# Mutating a minibinder against a DUF4468 domain-containing protein

The surface this binder covers is made mostly of loops, with a little strand alongside, and it mixes hydrophobic side chains with polar and positively charged ones. It belongs to a DUF4468 domain-containing protein from Alistipes.

Target sequence: MKKLVLVTLFLFSLPYFAYCQYFELTPSGMKSLIEPEGADYLVLNFPDKSQSELFDAAHDYVVSSFNSAKDVMSESEPNVLSLKAAMPFKLSNGFVKYDAILNYKYNILFKEGRVRVEFHLLDFIVLPTNGNVPKFSFGLVRQNISMQGVFTKQGKIIKVGGEDTKRTIEDYANRLTQGLAEAITGVANNDW

Starting binder, 63 residues: MIKVELKSKKNNLYEIQIDDGVARVYSKNPETGKPTNMVYHIDVEDDEIEEVIKFFKKEFSKL

Computed backbone of the complex, before any changes:
């Protein structure tokens, strides 16, 4: 008796995930999953859009997506948009919860029919807690015993919480980039 | 597994447990002395164990 039908039903019921992955977080920073291995940028192609159309759509997306975008954005129209912004996130340390911030730089560079995107981690801030616990700092790579992090110096993911933090940062960067791509494409699709 | 007890200057009780490359600190019930909540953790290599114990004693003793 063949069991092939049962295996096929399991595979069909599993959702596709992560096919919108643009970036992966590594010990050396955010890297592209699309460009050649080791690239810290990706290129999105929009062959029917001019440089100015791409700039305007991205500018509108950033303005609509960030509170006080003028305070966090710098631009060289129509060539570059650069965003220095913060991603709030949560850290767990057992029962104790911490509020934290990742400061990052998001660069969007424009040419006819394409954009280049870069996501750069700047630093991490762990906010004070009312808990009766020691202070700690946080970094992409944990440098010393008083620090928390995502990766060890040897490039391994920190056993407790490392994968969750890695995925949180990746999800944020990927959703930001997907939103940019949709804003560019959606402007074309909304010619009503 | 390594266990180390400590008491802060405010007489709060803690227990350090080090196992399988992770150091954890638990608060302890002052009436029973039993561990309750994990309040801190850190990855630790074998050659960092003494340094981590000293670090936790220093930092949690202030509490």
């Amino acid at each position: 008796m063949k069991k092939l039908v049962l295996v096929t039903l399991f595979l069909f019921s599993l959702p596709y995930f992560a096919y919108c992955q643009y970036f992966e977080l590594t010990p050396s920073g955010m890297k592209s999953l699309i460009e050649p291995e080791g690239a810290d940028y990706l290129v999105l192609n929009f062959p029917d859009k001019s440089q100015s159309e791409l700039f305007d759509a991205a500018h509108d997306y950033v303005v609509s997506s960030f509170n006080s975008a003028k305070d966090v954005m710098s631009e060289s129209e129509p060539n570059v948009l650069s965003l220095k912004a913060a991603m709030p996130f949560k850290l767990s340390n057992g029962f104790v919860k911490y509020d934290a911030i990742l400061n990052y730089k998001y660069n969007i560079l424009f040419k006819e029919g394409r954009v280049r995107v870069e996501f750069h981690l700047l630093d991490f801030i762990v906010l004070p807690t009312n808990g009766n616990v020691p202070k700690f700092s946080f970094g992409l790579v944990r440098q010393n015993i008083s620090m928390q992090g995502v990766f060890t110096k040897q490039g391994k993911i920190i056993k407790v919480g490392g994968e969750d933090t890695k995925r949180t940062i990746e999800d944020y960067a990927n959703r930001l980039t997907q939103g940019l791509a949709e804003a560019i494409t959606g402007v074309a699709n909304n010619d009503w | 597994m390594i266990k180390v007890e400590l008491k802060s200057k405010k007489n709060n009780l803690y227990e350090i447990q080090i196992d399988d490359g992770v150091a954890r600190v638990y608060s302890k019930n002052p009436e029973t002395g039993k561990p309750t909540n994990m309040v801190y953790h850190i990855d630790v290599e074998d050659d960092e164990i003494e340094e981590v114990i000293k670090f936790f004693k220093k930092e949690f003793s202030k509490l």

The binder meets the target mainly through its fourth strand, its helix and nearby loops. Each round mutates the parent sequence, meaning the best design so far. Every structure and outcome here is computed by prediction, and none is measured in an assay.

## Round 1: Y14W and D43N

Q: Binder Y14, in the second strand, grazes target N132. Binder D43, in the fourth, lies against target I158 and K159, and hydrogen-bonds to the K159 backbone and, through its own backbone, to R142. What do Y14W and D43N do?

A: The pair scores below the parent sequence, with no reliable pose predicted. Losing a negative charge among basic target residues may hurt, but the two mutations cannot be separated.

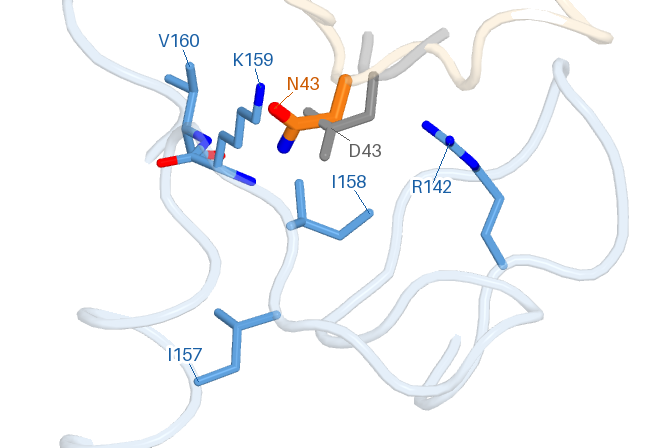
D43N near target R142, I158, K159 and V160, with the old side chain gray, the new one orange and target residues blue. Throughout, dashed lines are the polar contacts of just the one model drawn; the description keeps to bonds found in a majority of the models.

## Round 2: E48Y

Q: On the binder's helix, E48 forms a salt bridge with target R142 and rests on I145. How does E48Y fare?

A: It scores far below the parent and cannot be placed with confidence. Tyrosine lacks the charge that pairs with arginine, a likely cause.

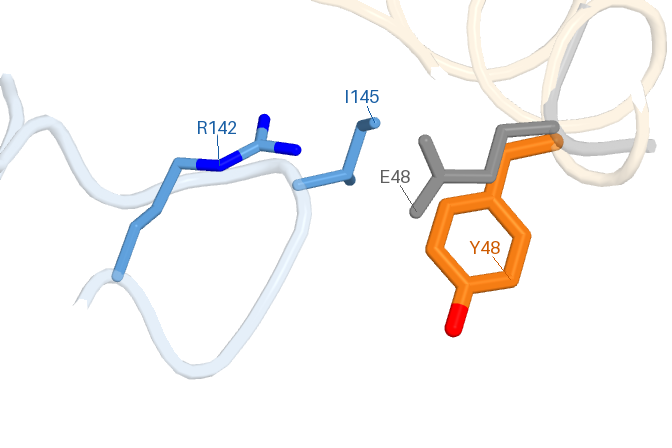
E48Y overlaid on the parent's pose, beside target R142 and I145.

## Round 3: E48F

Q: What if that same glutamate, next to target R142 and I145, takes a ring without a hydroxyl, as in E48F?

A: This scores below the parent, and its binding mode is uncertain. A hydrophobic ring might suit isoleucine, but apparently it cannot stand in for the acid.

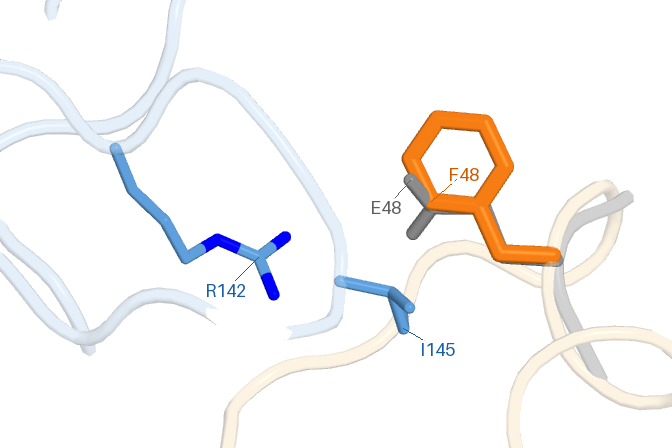
E48F on the parent's pose, with target R142 and I145.

## Round 4: D43A

Q: Binder D43 reaches the backbone of target K159 with its side chain. What happens when D43A trims it to a methyl group?

A: The design falls below the parent, without a dependable pose. Alanine has neither the charge nor the hydrogen-bonding oxygens, so the carboxylate probably matters.

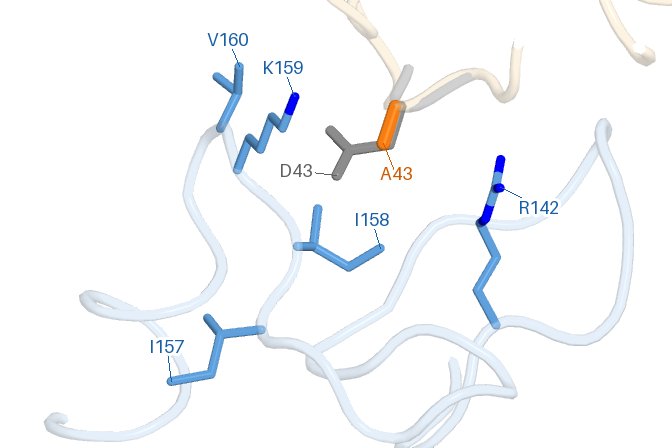
D43A overlaid on the parent's pose, among target R142, I158, K159 and V160.

## Round 5: N37Q and E51D

Q: Binder loop residue N37 touches target F95, and helix residue E51 touches target I145. N37Q lengthens one side chain while E51D shortens the other. What follows?

A: The variant scores about level with the parent and is not kept. Q37 still meets target F95, while D51 only brushes I145. Both positions seem to tolerate a small change in length.

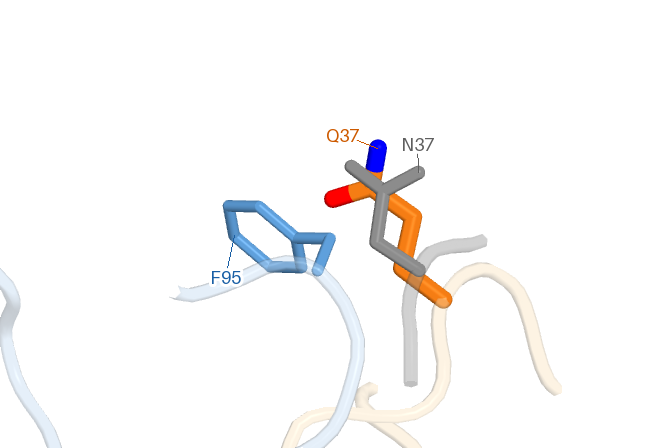
N37Q beside target F95.

## Round 6: Y14F, D20P and E48G

Q: Binder Y14 skims target N132, loop residue D20 hydrogen-bonds through its backbone to target K159, and E48 pairs with target R142. Where do Y14F, D20P and E48G leave the design?

A: Below the parent, with no trustworthy model of the complex. Removing the acid at 48 fits the earlier losses, though proline may also strain the loop and glycine loosen the helix.

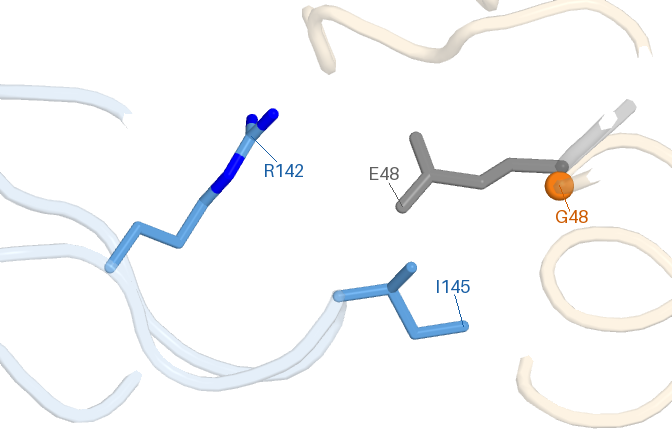
E48G with target R142 and I145.

## Round 7: G21Q

Q: G21, in a binder loop, lies just within reach of target K159. Does giving it a side chain, with G21Q, matter?

A: It scores about the same, so the parent stays. Q21 makes only glancing contact with target K156 and K159, probably too little to count.

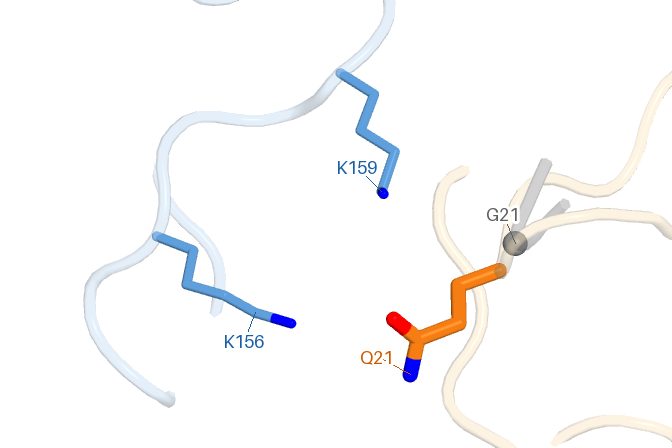
G21Q near target K156 and K159.

## Round 8: R24P, E45D and E51D

Q: Binder R24, in the third strand, grazes target V160. Loop residue E45 has no steady partner, and E51 leans on target I145. What comes of R24P, E45D and E51D?

A: Together they score below the parent, and no clear pose emerges. Proline is a plausible culprit because it interrupts a strand's backbone hydrogen bonding, but it is not tested alone.

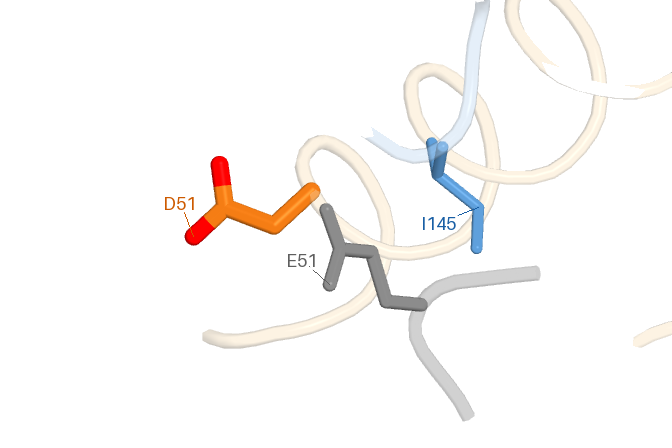
E51D laid onto the parent's pose, next to target I145.

## Round 9: D20I, D43N and F55I

Q: Binder D20 and D43 both hydrogen-bond to target K159, while helix residue F55 covers target I145 and S146. How do D20I, D43N and F55I perform?

A: They score far below the parent, leaving the binder's placement unresolved. Removing two acids near a lysine may be costly, and the lost ring could contribute.

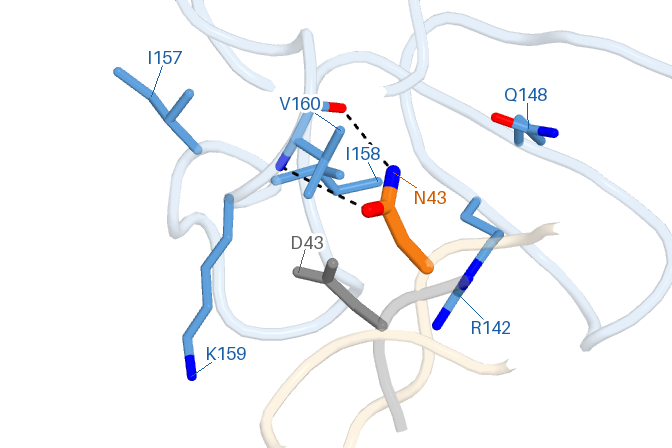
D43N amid target R142, Q148, I158, K159 and V160.

## Round 10: I42W and V52A

Q: Binder I42, in the fourth strand, sits against target R142 and I145, and helix residue V52 also meets I145. What results from enlarging one with I42W and shrinking the other with V52A?

A: The pair scores above the parent and becomes the new parent sequence. W42 spreads across target F136, I145, M147 and Q148 and hydrogen-bonds to the I145 backbone. A52 still touches I145, while binder H41 loses a backbone hydrogen bond to target Q148. Tryptophan's broad ring and NH donor seem suited to this loop. Alanine may make room for it, although this round cannot divide the credit.

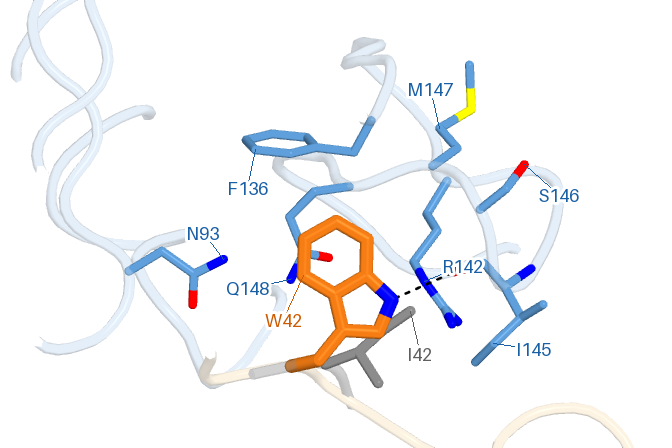
I42W with target F136, R142, I145, M147 and Q148.

## Round 11: Y40F

Q: In the new parent, fourth-strand residue Y40 rests on target P134. What does removing its hydroxyl, with Y40F, do?

A: Y40F scores above the parent and is carried forward. F40 contacts target N93 and F136 as well as P134. Elsewhere, binder E48 regains contact with target I145, and E59 gains a hydrogen bond to the target K135 backbone. The plain ring probably settles more easily against the nonpolar proline and phenylalanine.

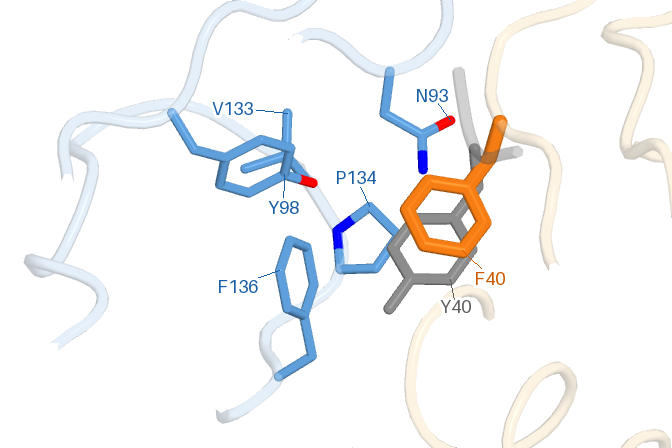
Y40F near target N93, P134 and F136.

## Round 12: E51K and F55L

Q: Binder helix residues E51 and F55 both touch target I145, and F55 also reaches S146. What is the effect of E51K with F55L?

A: The result is below the parent. K51 scarcely reaches target I145, and L55 keeps I145 but not S146. Binder W42 also loses its packing against I145, although E48 gains a hydrogen bond to that residue's backbone. Looser packing around this target loop may explain the drop.

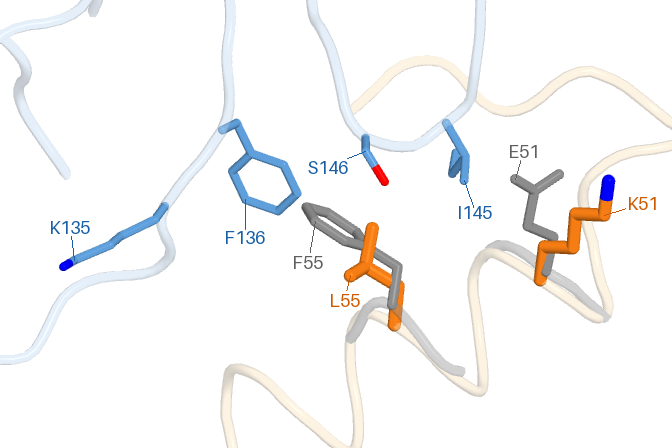
F55L and E51K with target K135, F136, I145 and S146.

## Round 13: D19E, M38L and H41M

Q: Binder D19, in the second strand, has no lasting target contact, and loop residue M38 now just brushes target G94 and F95. Fourth-strand H41 touches target V160 and hydrogen-bonds through its backbone to N93. How do D19E, M38L and H41M fare?

A: They score above the parent, and all three are kept. L38 lies against target G94 and F95, while M41 retains the N93 bond and V160 contact and adds G94. E19 still has no steady partner, and binder F55 slips off target I145. Better nonpolar packing at 38 and 41 is a reasonable explanation, though no mutation is isolated.

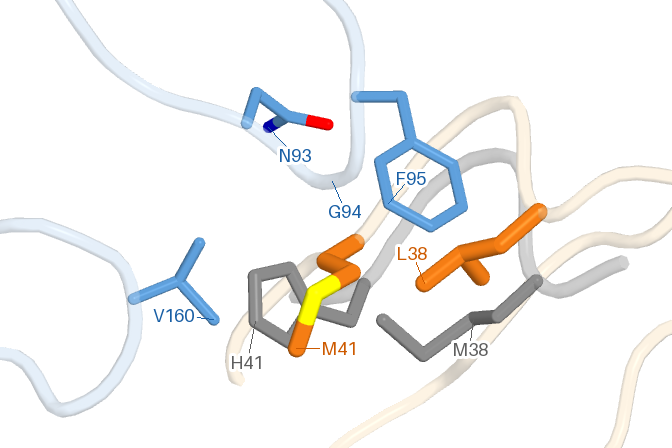
H41M and M38L beside target N93, G94, F95 and V160.

## Round 14: D43S

Q: Binder D43 now hydrogen-bonds to the backbones of target K159 and V160, while resting against I158 and K159. What happens with the small, polar side chain of D43S?

A: It scores below the parent. S43 keeps the hydrogen bonds but loses that packing. Binder V22 picks up target V160 and W42 picks up target N93, while L38 leaves target G94. Hydrogen bonds alone appear insufficient, which points to aspartate's charge and shape.

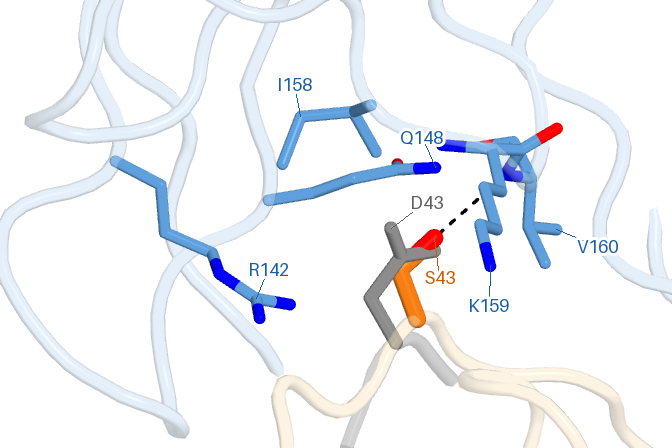
D43S among target R142, I158, K159 and V160.

## Round 15: D43A, E59L and F60V

Q: Binder D43 engages the target loop around K159, while helix residues E59 and F60 lie against target P134. Where do D43A, E59L and F60V land?

A: Far below the parent, with no convincing pose. D43A is unfavorable alone in round 4, and changing the side chains around target P134 may add to the cost.

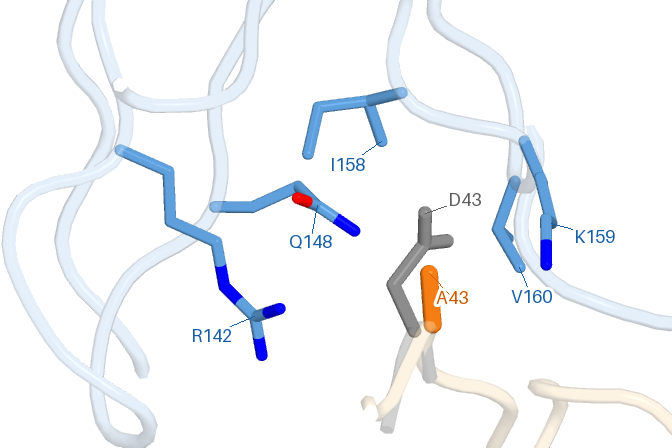
D43A placed on the parent's pose, with target R142, I158, K159 and V160.

## Round 16: E48Y

Q: In this parent, binder E48 touches target I145 but shows no salt bridge to R142. How does E48Y do in this setting?

A: Again it scores far below the parent. Yet Y48 keeps target I145 and hydrogen-bonds to R142, and binder F55 regains I145, so the contacts do not explain the result. A negative charge near the arginine may matter even without a direct bridge, which would also fit the phenylalanine and glycine variants.

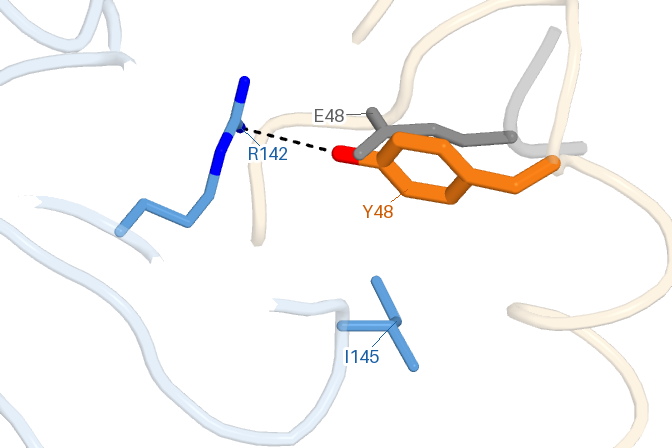
E48Y next to target R142 and I145.

## Round 17: V22Q, W42A and E51W

Q: Binder V22, in the third strand, touches target K159. W42 spans target F136, I145, M147 and Q148, and E51 meets I145. What do V22Q, W42A and E51W yield?

A: The trio scores far below the parent and has no reliable predicted placement. Alanine probably leaves a gap at 42 that a tryptophan at 51 cannot fill, though all three mutations may contribute.

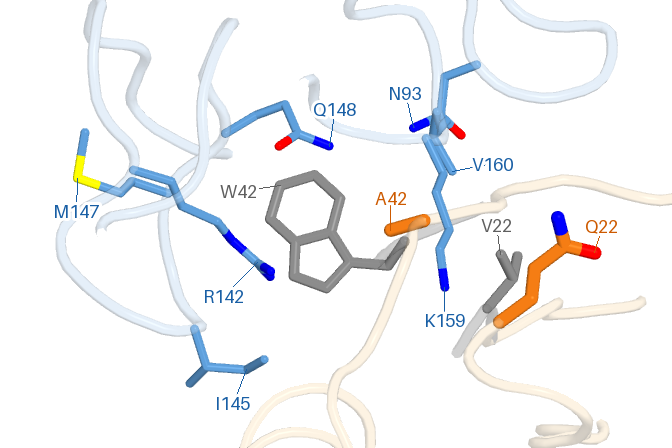
W42A and V22Q overlaid on the parent's pose, near target I145, M147, Q148 and K159.

## Round 18: L38Q and W42I

Q: Binder L38 rests on target G94 and F95, and W42 lies between target F136 and the loop around I145. What happens when L38Q accompanies W42I, a return to the starting isoleucine?

A: This design scores far below the parent. I42 keeps target I145 and Q148 but loses F136, M147 and the hydrogen bond. Q38 touches target G94 and makes a backbone hydrogen bond with F95 in place of packing. Binder M41 loses target G94, and E48 loses target I145 as F55 regains it. The smaller residue at 42 probably underfills the site, especially with alanine at 52, but L38Q may share responsibility.

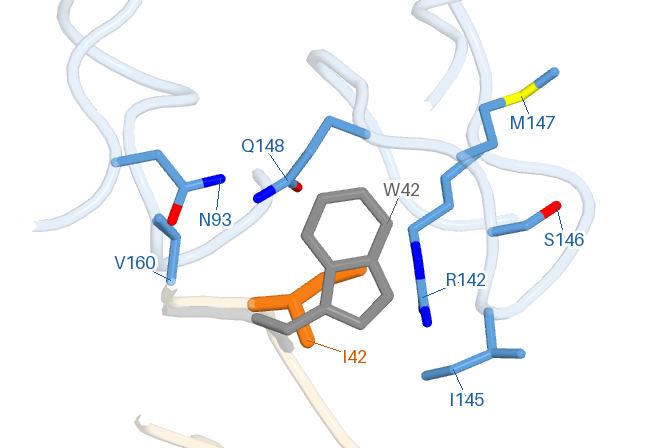
W42I with target R142, I145, M147 and Q148.

## The final design

The best design comes from round 13 and carries D19E, M38L, Y40F, H41M, I42W and V52A. It scores far above the start, and its interface is predicted with confidence.

Final sequence: MIKVELKSKKNNLYEIQIEDGVARVYSKNPETGKPTNLVFMWDVEDDEIEEAIKFFKKEFSKL

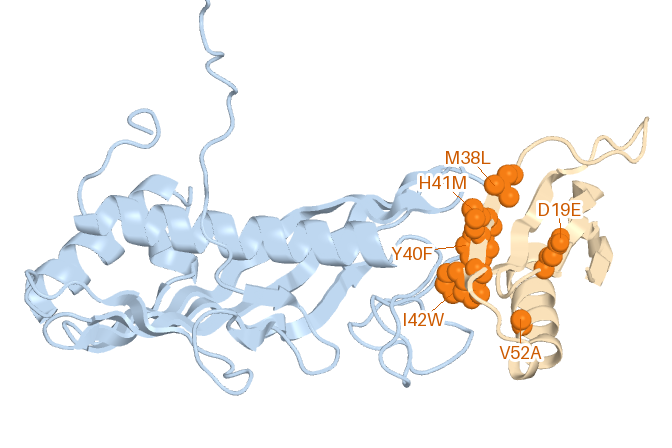
The whole final complex, with the target pale blue, the binder pale orange and side chains that differ from the start as orange spheres.

## What this target wants from a binder

The predictions favor an interface centered on the binder's fourth strand. They prefer phenylalanine at 40 against target P134 and F136, tryptophan at 42 against target F136 and the I145 loop, and aspartate at 43 facing the backbone of target K159 and V160. Nonpolar L38 and M41 near target G94, and a small A52, accompany these, although their individual contributions are untested.

On the binder's helix, the predictions favor glutamate at 48 near target R142 and, less certainly, keeping F55 and F60. Binder positions 21 and 37 tolerate glutamine without gain. The changes to avoid are removing the acid at 43 or 48, shrinking W42 and, on weaker evidence, putting proline into the third strand.